Interviewer: What stands out at this site?

Designer: A proline in an acidic loop between helices. The target is the putative catalytic core of a Micromonosporaceae MazG NTP pyrophosphohydrolase, and the binder is an antibody Fv. Nothing here has been made or tested; structures and outcomes are all computed.

Interviewer: The target sequence is: MTAHETLATAARRIAGQLDTRGNPNLKGLPETLCRALKVQEEAGELAQAVIGVLGQNPRKGVTHTWEDVIAEAIDVAMSALVFAETVLADDPTGLDDRLDYHLDRLRRRAAASGAPEIGLHTEGTNDRQWAA

The starting binder, numbered sequentially along each chain, is: VH: QVQLTESGPGLVAPSQSLSITCTVSGFSLTDYGVHWVRQPPGKGLEWLVVILHKGSTQYNSALKSRLSISKDNSKSQVFLKMNSLQTDDTAMYYCARGGSMGYWGQGTTLTVSS VL: DIELTQSPATLSVTPGDSVSLSCRASQSVKEFLHWYQQKSHESPRLLIKYVRILESGIPSRFSGSGSGTDFTLSINSVETEDFGMYFCQQAHSVPLTFGGGTKLEIK

In silico complex, binder last:
Amino acid sequence: MTAHETLATAARRIAGQLDTRGNPNLKGLPETLCRALKVQEEAGELAQAVIGVLGQNPRKGVTHTWEDVIAEAIDVAMSALVFAETVLADDPTGLDDRLDYHLDRLRRRAAASGAPEIGLHTEGTNDRQWAA
Amino acid sequence: QVQLTESGPGLVAPSQSLSITCTVSGFSLTDYGVHWVRQPPGKGLEWLVVILHKGSTQYNSALKSRLSISKDNSKSQVFLKMNSLQTDDTAMYYCARGGSMGYWGQGTTLTVSS
Amino acid sequence: DIELTQSPATLSVTPGDSVSLSCRASQSVKEFLHWYQQKSHESPRLLIKYVRILESGIPSRFSGSGSGTDFTLSINSVETEDFGMYFCQQAHSVPLTFGGGTKLEIK
């Protein structure tokens, strides 16, 4: 395997950066809870990007691109993983193993329901009906 | 290319102290925790201690009074110390990475004998 | 401490046989249960994590099942390279603990 940063390693690195650069008055449980709240904050930024790419406010017009929307969606996912890493930092199982465990459970649920197995299927259509 | 390698004294007299080093490569100690596990000759596996990526430690309570673990992230080394060695501490000593221990060193034999 | 009891202590089989190894926990470990193989003079090798997830490079003839307190490692059509010791390990509670092992040997 070539050296490649996994999502778990990236989350661990980001959590470490936050540990060193965060507000020292929020150490411990308050900081951990703020990392959970960060997920909601990023979801709000995703919503803002979607509204902006559609130009929903006629006075402002189109203010975002689909690249912005994708970036915010990734930020939501990463903020959730950073929170999970923060909770698991003192757990011997670690984030990598817990991701494997939960992904396996999701695969088993999909198979039991009879749903087609598409995995992390990102079969893109070139359908641009939402693009401005 | 993840590798762990233990190095230790081999033979030690009773009541002395042990220091064993686990040198790692192919990953950072700031990303993964490292466990110590021992195996007496012809017997099963006994978990001793873990040092996690942020430096927190969890010990097997039966041995906690005699064990300490530390690491040097920049040297990629984990250190196990054990005091008051007795003959029943004779075992193969392994270091291993992760919660499910997917990567193990080759082990180093410790013999405690007069 | 959570005790893991493995049975049988020894299985004598002919290559090509299919076998099942049992691991029983003294209290629920949910699905935080892993399986290792150890051949003579070698380090343990992780086979299966979280009851049923095969580690990379492990042959598909190995499989795992169970939850809670009762777990099984199955080997479909044993090969000569499979002989050795098998250990279960729980990762639910500290201290992490291993079973006493099952020796798989040639008949």

Which way does light S to G at position 93 shift affinity?

Designer: Neither way; predicted affinity is about unchanged. Neither residue keeps a steady contact from this spot in CDR-L3. The starting design remains the baseline.

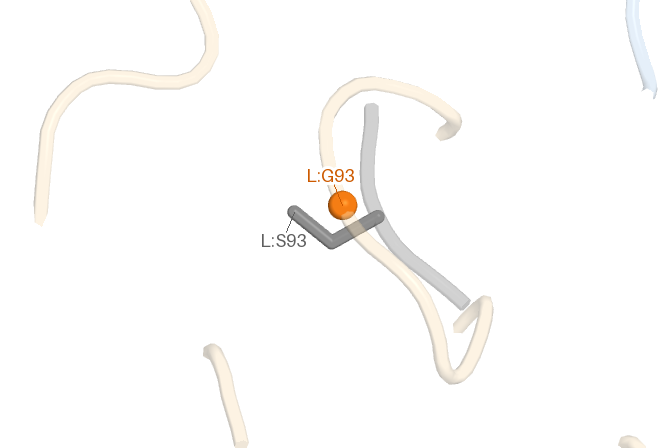
Light S to G at position 93, with old side chains gray, new ones orange and target residues blue, though none is near enough to appear here. Each close-up shows one of several predicted models, with close polar atoms joined by dashes; some don't hold up in repeat predictions, and the text doesn't count them.

Interviewer: Consider that swap together with heavy G to N at position 98. Does binding rise, fall or hold?

Designer: It is predicted to rise. In CDR-H3, glycine only grazes the target's P92, while asparagine rests against it. Since the light swap is neutral alone, asparagine probably supplies the gain. Both enter the baseline.

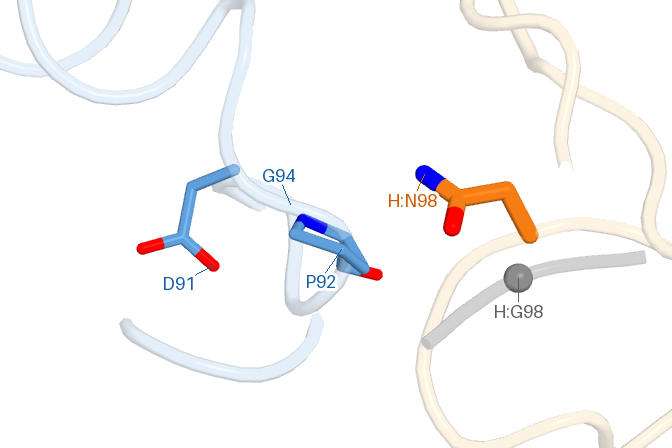
Heavy G to N at position 98, near target D91, P92 and G94.

Interviewer: Does heavy L to F at position 52 make a better binder?

Designer: Yes, by prediction. Leucine in CDR-H2 lies against target D90, whereas phenylalanine also covers D91 and P92. A flat aromatic face plausibly suits the proline ring. This becomes the baseline.

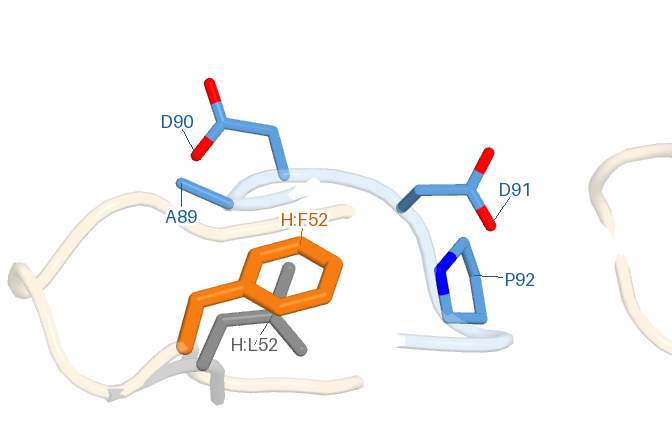
Heavy L to F at position 52, beside target A89, D90, D91 and P92.

Interviewer: Are light F to T at position 32 and L to D at position 96 likely to strengthen binding?

Designer: No, they are expected to weaken it. F32 in CDR-L1 leans on target R98 and Y101, and L96 in CDR-L3 on P92. Their polar replacements only brush the loop. Either loss could matter, and both swaps are dropped.

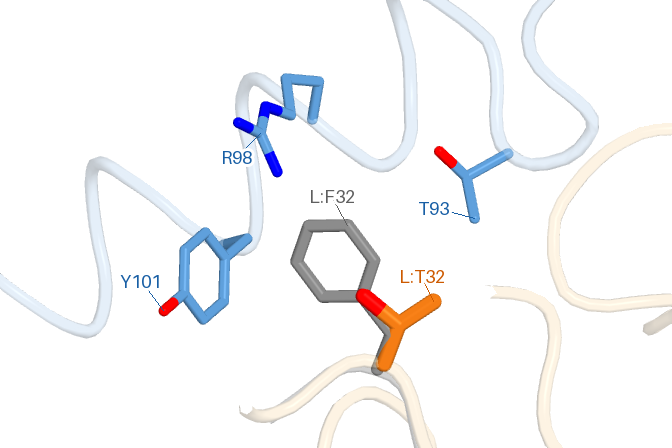
Light F to T at position 32, with target T93, R98 and Y101.

Interviewer: With heavy K to N at position 54 and light Y to H at position 50, does the design bind less well than the baseline?

Designer: No, about as well in the prediction. Heavy 54 loses its salt bridge to target D19. Light H50 keeps tyrosine's contacts with target D97 and Y101 and adds a hydrogen bond to D97, though other bonds to D97 disappear. The effects may cancel; the baseline stays.

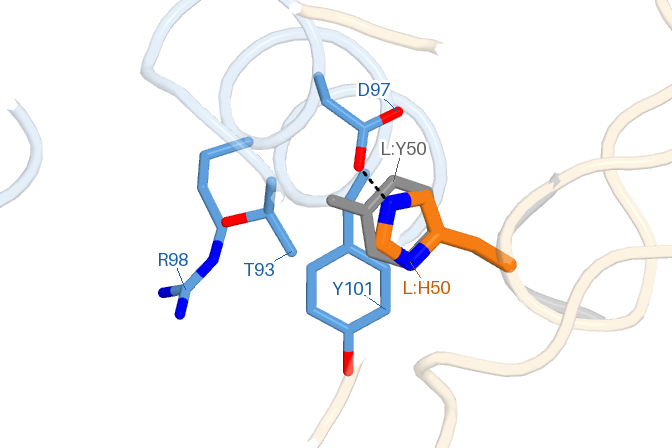
Light Y to H at position 50, with target T93, D97, R98 and Y101.

Interviewer: Where does heavy F to E at position 52 move affinity?

Designer: Sharply downward, as modelled. Glutamate retains only the contact with target D90, and heavy N98 also loses P92. Removing the ring and placing negative charge beside D90 and D91 probably both hurt. We keep phenylalanine.

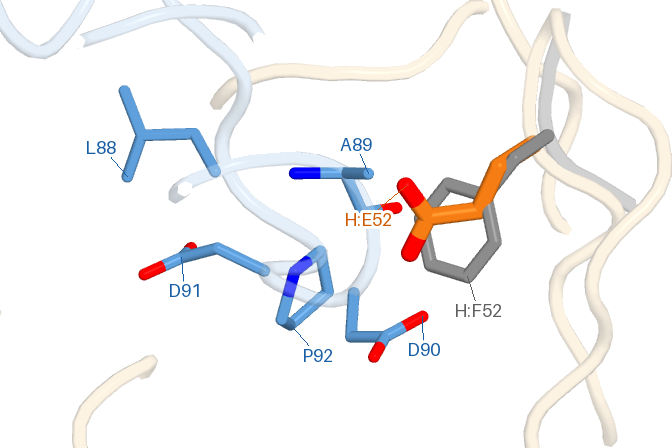
Heavy F to E at position 52, facing target L88 through P92.

Interviewer: Take light L to S at position 96. Does it raise, lower or preserve binding?

Designer: It lowers predicted binding. Leucine touches target P92, but serine holds no lasting contact. This single swap suggests the proline needs nonpolar cover from the light chain too. Leucine stays.

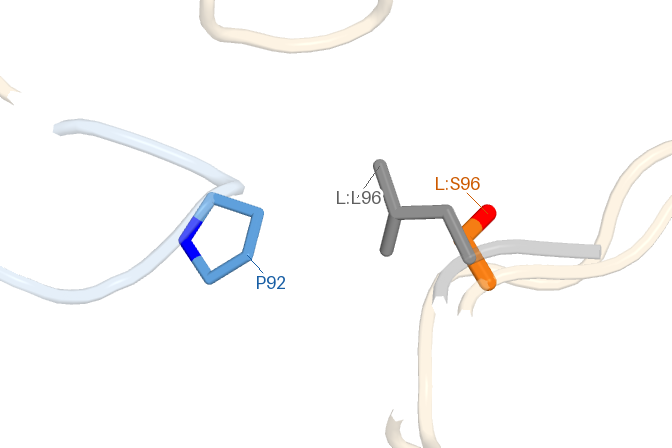
Light L to S at position 96, near target P92.

Interviewer: Do heavy Y to F at position 32 and light A to V at position 91 improve the binder?

Designer: Yes, they are predicted to. Heavy 32, in CDR-H1, gives up its hydrogen bonds and its contact with target R12, but still lies against D96. In CDR-L3, valine sits against target T93, which alanine hardly reaches. A snugger fit may outweigh the lost bonds, but neither swap is isolated. Both join the baseline.

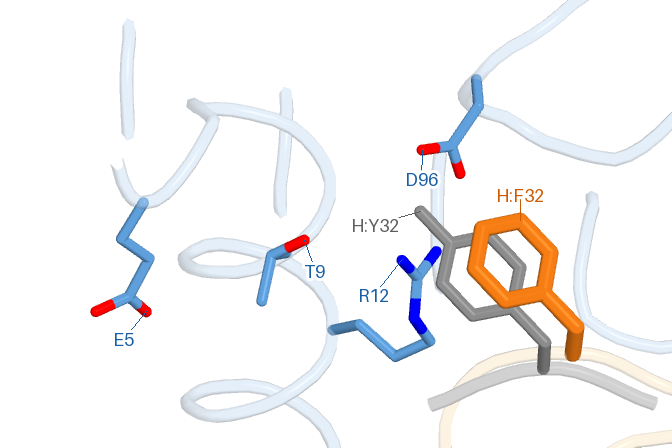
Heavy Y to F at position 32, with target E5, T9, R12 and D96.

Interviewer: Is light E to Y at position 31 likely to tighten binding?

Designer: No, the prediction is weaker binding. This CDR-L1 glutamate forms a salt bridge with target R108 and a hydrogen bond with Y101. Tyrosine still touches Y101 but makes neither bond, which probably explains the drop. Glutamate stays.

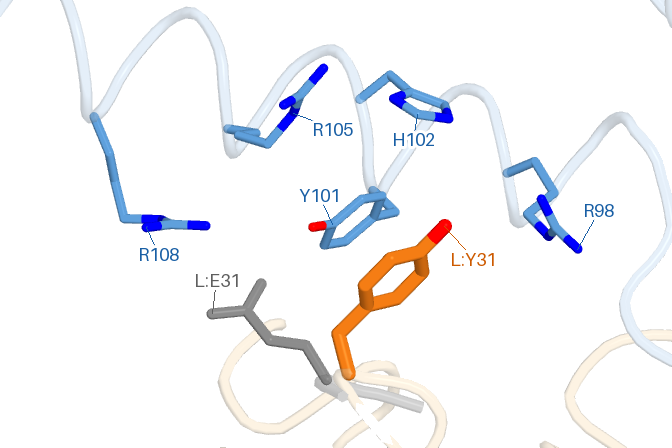
Light E to Y at position 31, among target R98, Y101, H102, R105 and R108.

Interviewer: Does the design with light R to H at position 52 bind less well?

Designer: No, it is expected to bind about equally. Histidine in CDR-L2 keeps the contact with target R108 without arginine's like charge. That relief brings no evident gain, and the contacts don't say why. The baseline stands.

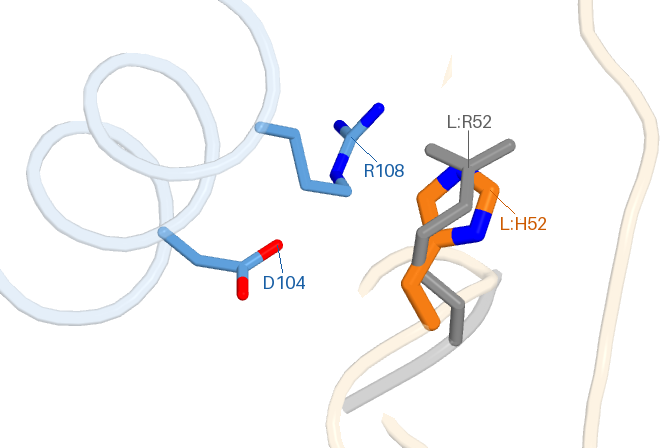
Light R to H at position 52, beside target D104 and R108.

Interviewer: How does affinity respond to heavy D to Y at position 31 with light L to Y at position 96?

Designer: Predicted affinity drops. Heavy 31, in CDR-H1, keeps its backbone bond to target R12 but forfeits salt bridges to R12 and R13. Light Y96 still meets P92, while heavy F52 loses it. Lost charge pairing or crowding could be responsible. Neither swap is kept.

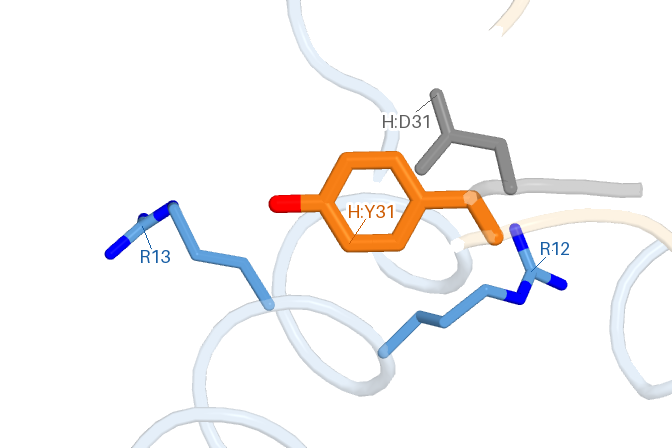
Heavy D to Y at position 31, with target R12 and R13.

Interviewer: Consider light V to P at position 91. What happens to binding?

Designer: It is roughly preserved in the model. Proline meets target T93 as valine does, so either compact nonpolar residue seems to serve. Valine remains.

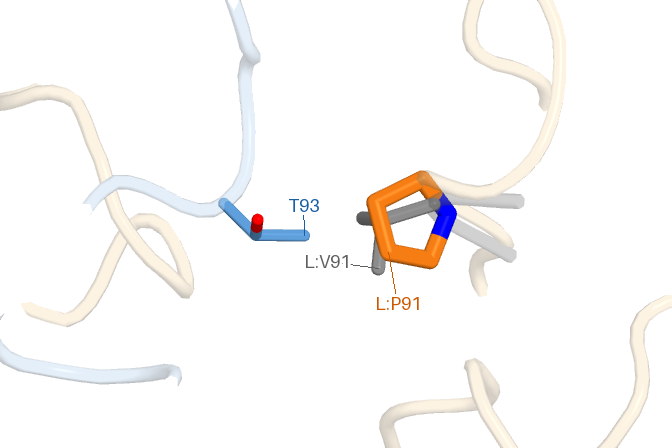
Light V to P at position 91, against target T93.

Interviewer: Is heavy N to W at position 98 an improvement?

Designer: No, it is predicted to be much the same. Tryptophan keeps the hydrogen bond to the target's D91 backbone that asparagine makes in this baseline, adds one to P92, and reaches R12, T93 and G94. However, heavy F32, H53 and K54 lose contacts, perhaps offsetting that. Asparagine stays.

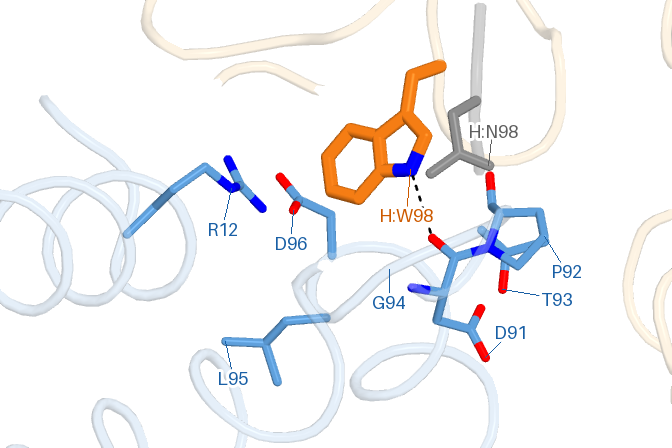
Heavy N to W at position 98, with target R12 and D91 through D96.

Interviewer: Are heavy H to E at position 53 and N to M at position 98 likely to strengthen binding?

Designer: No, modelled binding weakens. In CDR-H2, histidine's hydrogen bond to target E85 gives way to neighboring negative charges. Methionine still touches P92 but drops the bond to D91's backbone. Either could contribute, and the baseline keeps neither.

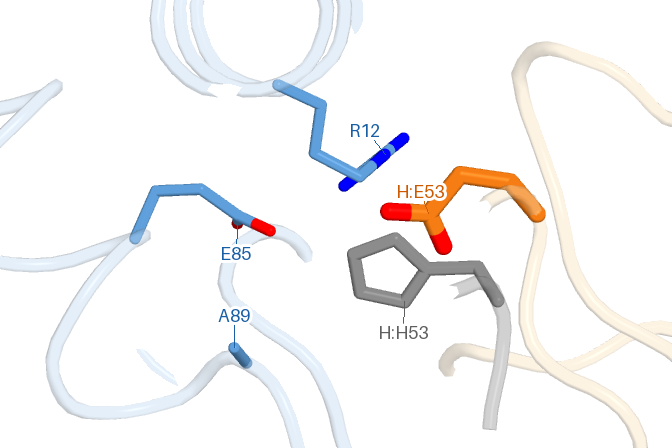
Heavy H to E at position 53, near target R12, E85 and A89.

Interviewer: Which design is best overall?

Designer: The one carrying heavy F32, F52 and N98 with light V91 and G93. Its predicted binding is far better than the start's, with moderate confidence in the interface.

Its sequence is: VH: QVQLTESGPGLVAPSQSLSITCTVSGFSLTDFGVHWVRQPPGKGLEWLVVIFHKGSTQYNSALKSRLSISKDNSKSQVFLKMNSLQTDDTAMYYCARNGSMGYWGQGTTLTVSS VL: DIELTQSPATLSVTPGDSVSLSCRASQSVKEFLHWYQQKSHESPRLLIKYVRILESGIPSRFSGSGSGTDFTLSINSVETEDFGMYFCQQVHGVPLTFGGGTKLEIK

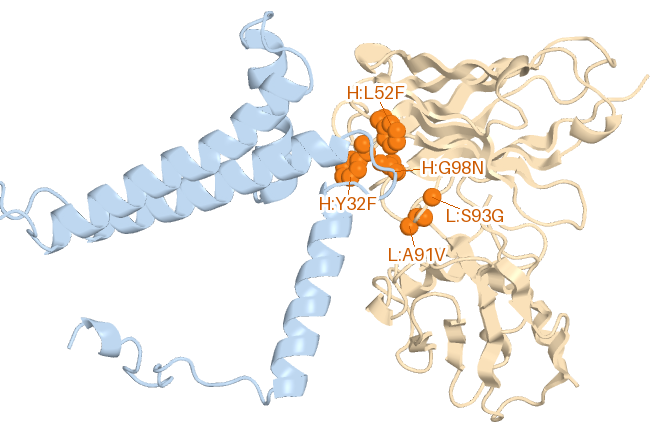
The final complex, with the target pale blue, the binder pale orange and changed side chains as orange spheres.

Interviewer: What does this target want from a binder?

Designer: The predictions favor enclosing its P92 loop: an aromatic ring at heavy 52, leucine at light 96, and a side chain at heavy 98 that touches the proline and can bond to the loop's backbone. A compact nonpolar residue at light 91 suits target T93.

Around that, they favor an acid at light 31 for target R108. With less certainty, since these change only in pairs, they favor aspartate at heavy 31 for target R12 and R13, histidine at heavy 53 for E85, and phenylalanine at position 32 of both chains. They argue against acids facing the acidic loop, small polar residues at light 96, and trading salt bridges to the target's arginines for aromatic bulk.